# Mutating a nanobody against a DUF3168 protein

The starting design was a 115-residue nanobody (VHH), modelled against a helical stretch and adjoining loop of a DUF3168 domain-containing protein from Nitrobacteraceae. Every structure and binding outcome described here was computed rather than measured.

Target sequence: MTAFEPSLELQKAIYDRLLASADLMALVSVDAVLDANGRPELMPCVNIGEGQTVYRRFNSTSHATLHVWVQESGLTASKQIVGAIVDALRVDAQIDGVLHLEHFTCHDLGVTQTRFMRDPHGSYSHGIVTLAGIMEPN

Starting design: QVQLQESGGGLVQAGGSLRLSCAVSGITDGDYNAYWYRQAPGKQRELVAIILSNGKTEYADSAKGRFTISRDNTKNTVYLQMDNLKPEDTAVYYCNAVKLFKAYWGQGTQVTVSS

Predicted starting complex, target first:
């Protein structure tokens, strides 16, 4: 039996959800949703950043962070993009937020925090989305 | 190697229709999400429509009610049916496919809508 890192499958699920959102894809090009290494010359963009997995006896909790970068003087566009991200990641609440992945079942996937920061020189804005899900081995 | 080839563009009068095709090769039939984007001169590329590998579709507001994305997995081809065309729909239309964190683009096909 091969052990699998839950955060890899979570990252793919996040990526697939973001790319399925017409509202988000109207605001951010599909080329600007990046999975590990940012493309800072592409703004607006969504970078799937670092995360962590906290292991328990029979499951784990995987955490992920998304970074939104927008060239703007205020925070309006980054807030619009983060709103679209939150909606895209609101995994069909009517089906209890359960995602069936290749080697895991993800329960209770949800956004836990959003934050916004301005560049000190006023060139861009930075949105941060934190989320977590319970990863149960299949 | 992955290749996408758009066809079906051209000149059409306002109120007319066109059907764009995107032939996809180098990716297993149906094992990708597909997108149509467009870019008018001097403007940013904008989303038109999405079709997921499972067949679910989504549309940008500018396309809703007038455009229909579809796919034929037996031919590995994605379509965009454009009805009730307007001069503001004039643009180069690009097909895009995404698999495993990689996006692949076609070269584009010109659509010109005259008054």
């Amino acid at each position: 039996m091969t052990a699998f890192e839950p955060s890899l499958e979570l990252q793919k699920a996040i990526y697939d959800r973001l790319l399925a959102s017409a509202d988000l894809m109207a605001l951010v090009s599909v080329d600007a949703v990046l999975d590990a290494n940012g493309r800072p010359e592409l703004m607006p963009c969504v970078n799937i950043g670092e995360g962590q997995t906290v292991y328990r006896r029979f499951n784990s909790t995987s955490h992920a962070t998304l970074h939104v970068w927008v060239q703007e003087s205020g925070l309006t566009a980054s807030k619009q993009i983060v709103g679209a991200i939150v909606d895209a990641l609101r995994v069909d609440a009517q089906i209890d937020g359960v995602l069936h992945l290749e080697h895991f079942t993800c329960h209770d996937l949800g956004v836990t925090q959003t934050r916004f920061m301005r560049d000190p020189h006023g060139s861009y804005s930075h949105g941060i989305v934190t989320l977590a899900g319970i990863m149960e081995p299949n | 190697q992955v290749q996408l080839q758009e066809s079906g563009g051209g000149l059409v009068q306002a109120g007319g229709s066109l059907r764009l095709s995107c032939a996809v090769s180098g990716i297993t039939d149906g094992d990708y999400n597909a997108y149509w984007y467009r870019q008018a001169p001097g403007k940013q590329r904008e989303l038109v429509a999405i079709i997921l590998s499972n067949g679910k579709t989504e549309y940008a507001d500018s396309a809703k009610g007038r455009f229909t994305i579809s796919r034929d997995n037996t031919k590995n081809t994605v379509y965009l049916q454009m009805d009730n065309l307007k001069p503001e729909d004039t643009a180069v239309y690009y097909c895009n496919a995404v698999k495993l964190f990689k996006a692949y683009w076609g070269q584009g096909t010109q659509v010109t809508v005259s008054s």

Residues are numbered sequentially along each chain, without an antibody numbering scheme.

In the binder's CDR3, F101 lay against target Q11, K12, Y15 and D35, and V98 against Y15 and L19. Framework L47 and CDR2 residues I50, L52 and E58 together covered target A20, A22, M25 and A26. Binder Y35, in CDR1, hydrogen-bonded to the backbone of target L19, framework Y37 to the backbone of V30, and framework W105 to D31. These aromatic side chains also gathered around target V30.

## N96E

With N96E applied, predicted binding to the target was reduced. Binder N96, in CDR3, had only grazed target V30, and the mutant gave no reliable pose from which to read new contacts. A carboxylate may have been unwelcome near the target's nonpolar V30 and acidic D31. The starting sequence remained the working design.

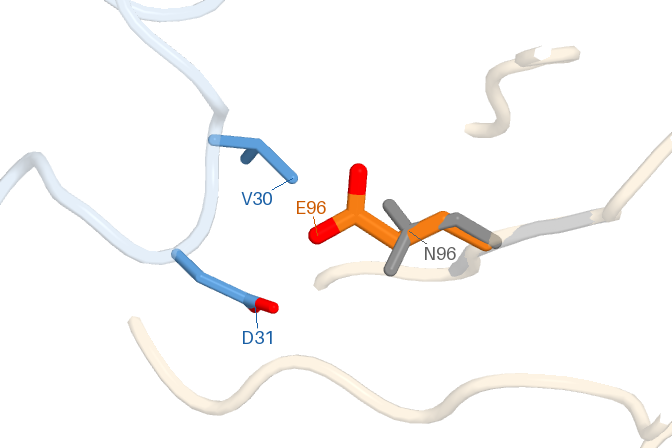
N96E laid onto the earlier design's pose near target V30 and D31, with the old side chain gray, the new one orange and target residues blue. Dashes in these pictures mark polar contacts in a single prediction; the text follows the consensus of the predictions, so the two can differ.

## F101L

F101L left the binder's modelled hold on the target looser than the working design's. The phenylalanine had rested against target Q11, K12, Y15 and D35, whereas the leucine mutant could not be placed with confidence. A shorter, branched side chain may have fitted this surface less well than a flat ring, and the mutation was dropped.

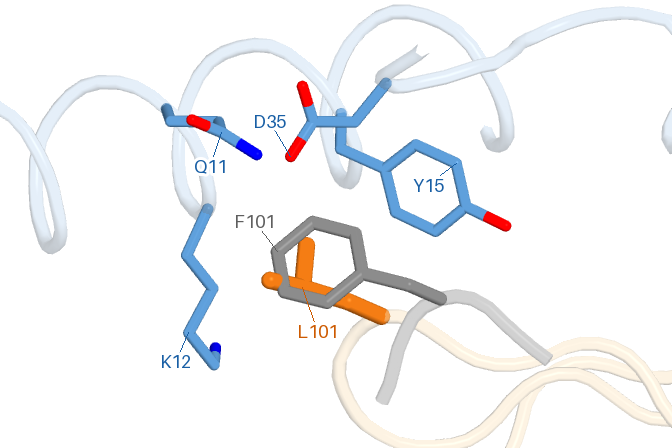
F101L with target Q11, K12, Y15 and D35.

## F101Y

For predicted binding, F101Y was beneficial. Like phenylalanine, tyrosine lay against target Y15 and D35, but it also reached L34 and I48, hydrogen-bonded to Q11, and bonded through its own backbone to Y15. Its contact with target K12 lapsed, as did the packing of binder Y35 against L19. The gain plausibly came from keeping the ring while adding a hydroxyl suited to a glutamine amide. This mutant became the working design.

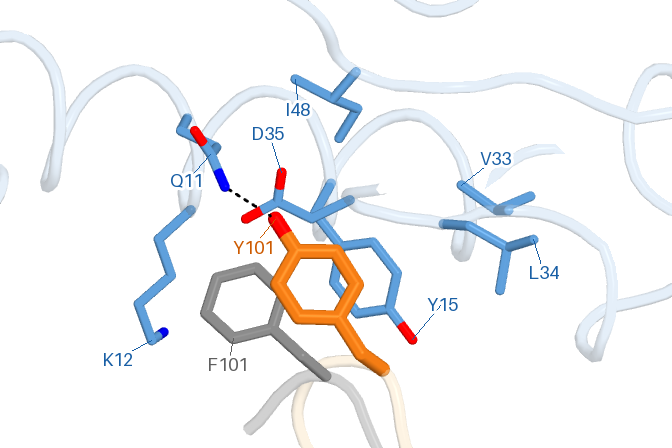
F101Y among target Q11, K12, Y15, L34, D35 and I48.

## Y101G

With Y101G, computed binding held about steady. The tyrosine's packing and its bonds to target Q11 and Y15 disappeared, and the pose shifted, with the glycine backbone bonding to target D16. Binder Y35, I50 and V98 gained contacts with target L19, A20 and D16, respectively, while losing others with V30 and M25. This resettling may have offset the missing ring. The working design kept Y101.

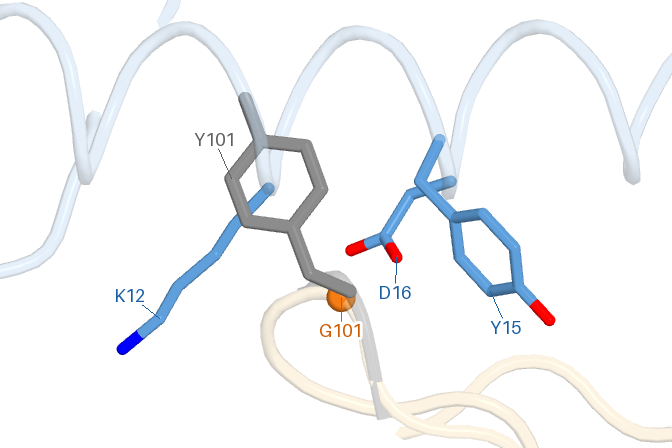
Y101G near target K12, Y15 and D16, with the old binder laid onto the new pose.

## E58R

Binding-wise, the E58R mutant was predicted to be improved. Glutamate and arginine at this CDR2 position each only brushed target A20 and A22, so the contacts did not explain the gain. The charge reversal might have acted at longer range on the target's acidic residues. E58R was carried forward.

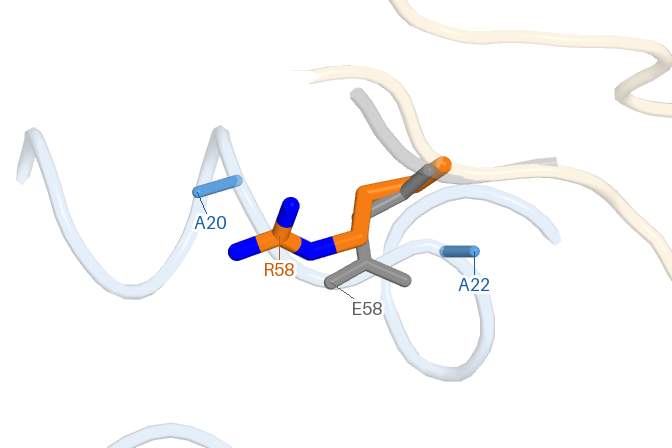
E58R beside target A20 and A22.

## N96V

With N96V applied, modelled binding was enhanced. Valine made only glancing contact with target V30, as asparagine had, and binder W105 stopped resting on V30, so no added contact accounted for the result. A small nonpolar residue may have suited the edge of this hydrophobic patch better than an amide or carboxylate, or steadied the binder's own strand. N96V joined F101Y and E58R in the working design.

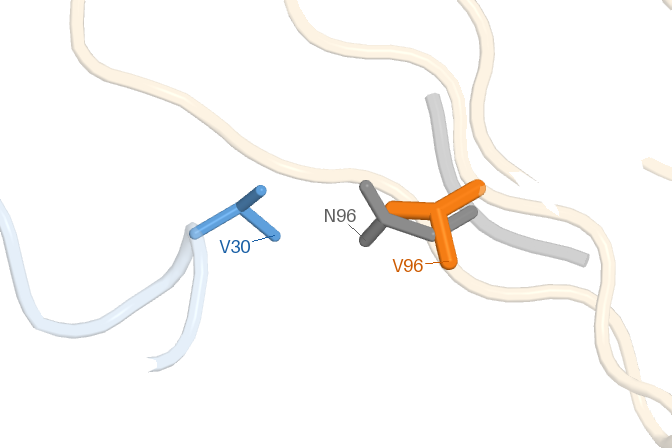
N96V next to target V30.

## L100D

L100D left the predicted hold on the target about as it was. Binder L100, in CDR3, had skimmed target K12 and Y15, and aspartate found no lasting partner. Binder Y101 lost its backbone bond to target Y15, while V98 gained contact with that residue and Y37 bonded to the backbone of target V30. These changes may have balanced out, and the mutation was not kept.

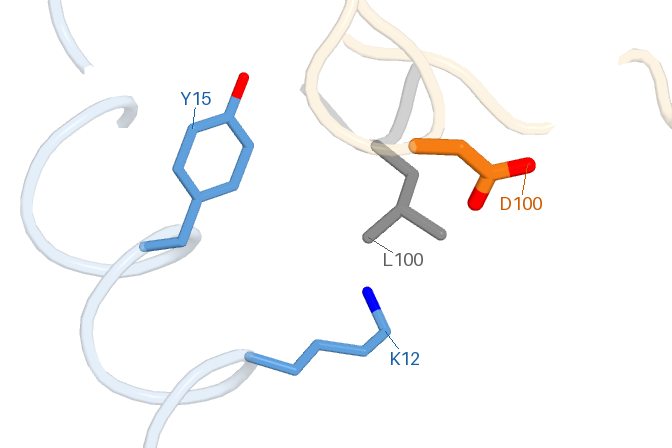
L100D with target K12 and Y15.

## N54D

For computed binding, N54D was essentially inconsequential. Neither residue at this CDR2 position touched the target consistently, which probably explained why the added negative charge was tolerated. The working design retained N54.

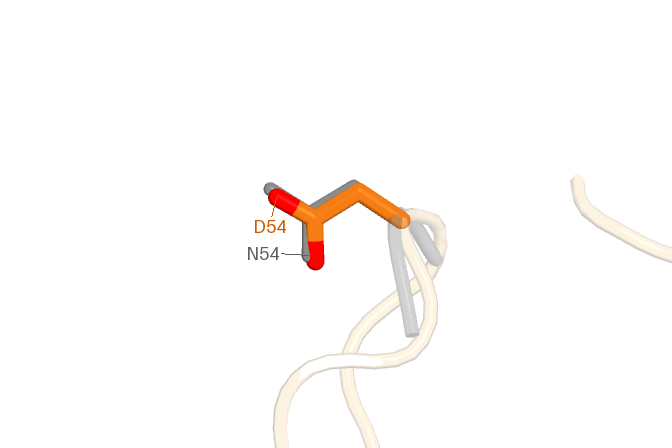
N54D, with no target residue close enough to draw.

## K56R

With K56R, predicted binding stayed roughly level. The mutation preserved a positive charge in CDR2, and neither lysine nor arginine made a persistent contact with the target. It was not carried forward.

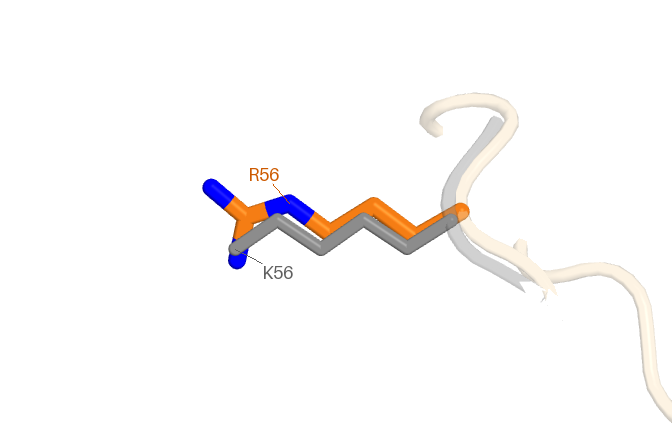
K56R, with no target residue within drawing range.

## Y101L

In modelled binding, the Y101L mutant was severely impaired. Leucine kept the backbone bond and packing with target Y15, but lost the bond to Q11 and the contact with D35. Binder V98 also came away from target V30. A new salt bridge from binder R45 to target D31, and new contacts from binder Y37 to S29 and the V30 backbone, did not compensate. As with F101L, leucine seemed a poor substitute for a ring, and Y101 stayed.

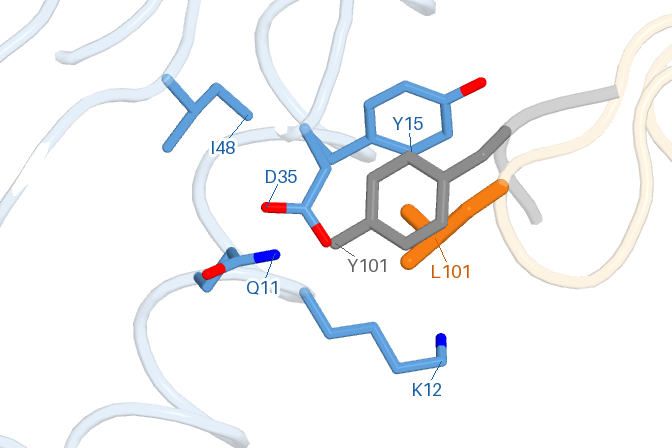
Y101L among target Q11, K12, Y15, D35 and I48.

## G30D

With G30D applied, expected binding was broadly maintained. This position in the binder's CDR1 had no stable contact with the target before or after. Binder Y101 lost its backbone bond to target Y15 and its contact with D35, while binder V98 settled against Y15, with little apparent net effect. The working design kept glycine.

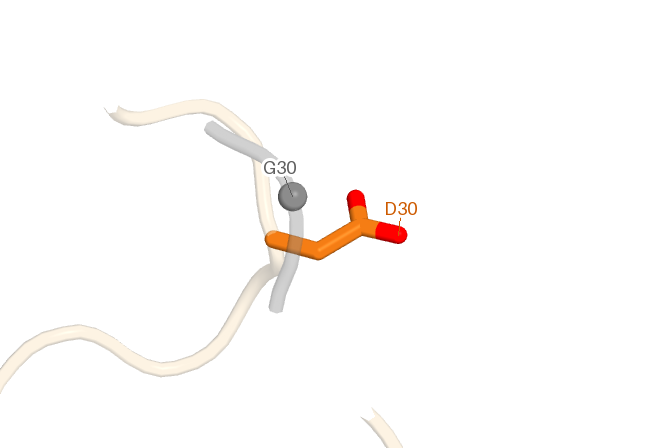
G30D, with no target residue near enough to show.

## Y101S

Y101S loosened the binder's predicted hold relative to the working design. Serine still touched target Y15 and bonded to it through the backbone, but no longer reached Q11 or D35. At target V30, binder Y37 gained a bond to the backbone and V98 lost contact. A hydroxyl apparently was not enough without the ring to position it, and the mutant was set aside.

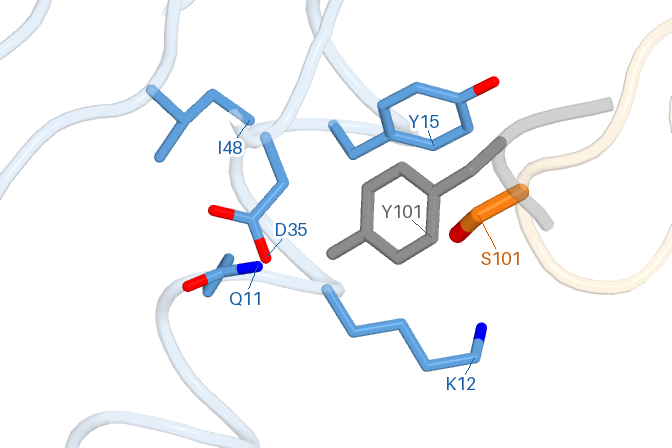
Y101S with target Q11, K12, Y15, D35 and I48.

## A103K

For modelled binding, A103K was harmful. Binder A103, in CDR3, had sat against target D31. Lysine instead lay on V30 and hydrogen-bonded to Y15 and the V33 backbone. Binder Y35 and V98 lost their contacts with target V30, W105 regained its own, and Y37 switched its bond from the backbone of target M25 to that of V30. A charge on this nonpolar patch may have cost more than the new bonds returned. Alanine was retained.

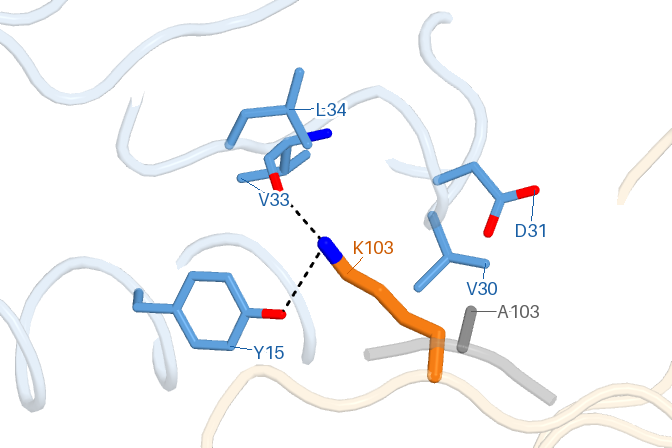
A103K near target Y15, V30, D31, V33 and L34.

## V96Y

With V96Y, predicted binding weakened sharply. Valine had sat just within reach of target V30, and the tyrosine mutant yielded no trustworthy pose. The large ring may have crowded the binder residues around V30, although there were no contacts to confirm this. The working design kept V96.

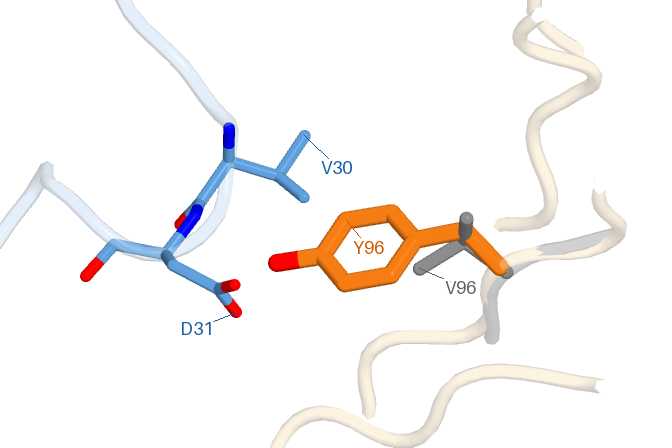
V96Y laid onto the earlier design's pose beside target V30 and D31.

## A103Y

Binding-wise, the A103Y mutant was computed to be about unchanged. Tyrosine kept alanine's contact with target D31 and, like lysine, reached V30 and bonded to Y15 and the V33 backbone. Binder Y35 gained contact with target M25, and Y37 bonded to the V30 backbone. An uncharged ring that preserved its neighbours' contacts seemed tolerable, but the added interactions brought no clear advantage, and A103 stayed.

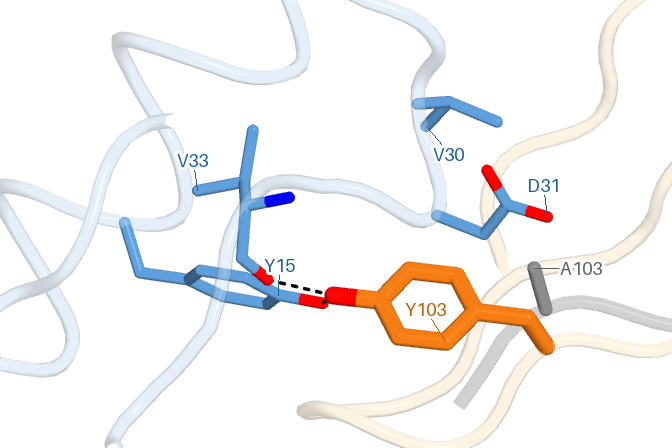
A103Y with target Y15, V30, D31 and V33.

## Y101G on the E58R/N96V background

With Y101G applied to this later working design, predicted binding was reduced. Glycine kept only the backbone bond to target Y15, losing the bond to Q11 and the packing against Y15 and D35. Binder V98 also parted from target V30. The pose shift of the earlier glycine mutant did not recur, which may explain why the same mutation now carried a cost. Y101 was retained.

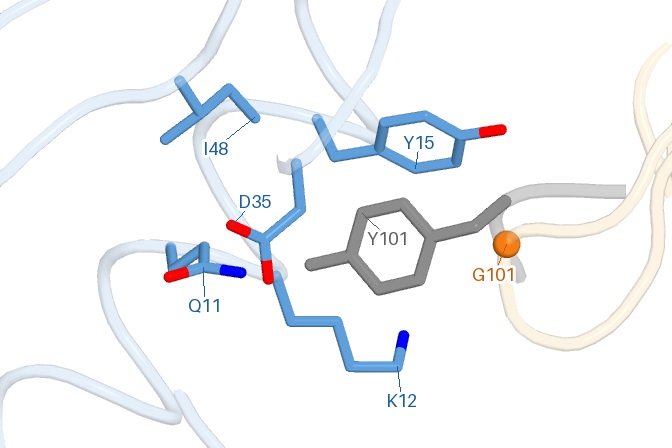
Y101G among target Q11, K12, Y15, D35 and I48.

## The final design: E58R/N96V/F101Y

The best design overall carried E58R/N96V/F101Y. Its predicted binding was far better than the starting design's, and its interface was modelled with moderate confidence.

Final design: QVQLQESGGGLVQAGGSLRLSCAVSGITDGDYNAYWYRQAPGKQRELVAIILSNGKTRYADSAKGRFTISRDNTKNTVYLQMDNLKPEDTAVYYCVAVKLYKAYWGQGTQVTVSS

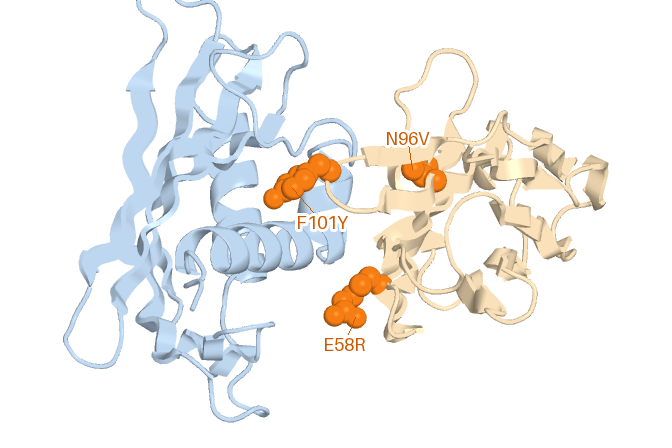
The whole final complex, with the target pale blue, the binder pale orange and the side chains that differ from the start as orange spheres.

## What the predictions favored

The predictions favored tyrosine at binder position 101, where it lay against target Y15 and D35 and hydrogen-bonded to Q11. They also favored a small nonpolar valine at 96 and arginine over glutamate at 58, although neither made much direct contact.

The rest of the modelled interface was largely aromatic and aliphatic. Binder Y35, Y37 and V98 surrounded target V30, with the tyrosines bonding to the target backbone. Binder L47, I50 and L52 covered target A20, A22 and M25, and binder W105 bonded to D31. These positions were never mutated, so their importance was inferred from contacts alone. Position 103 accepted alanine or tyrosine, and the mutations tried at binder positions 30, 54, 56 and 100 mattered little.

The predictions disfavored glutamate or a bulky ring at 96, lysine at 103, and leucine or serine at 101. Glycine at 101 was tolerated only in an earlier background where the pose shifted, so the tyrosine ring was the safer choice for this target.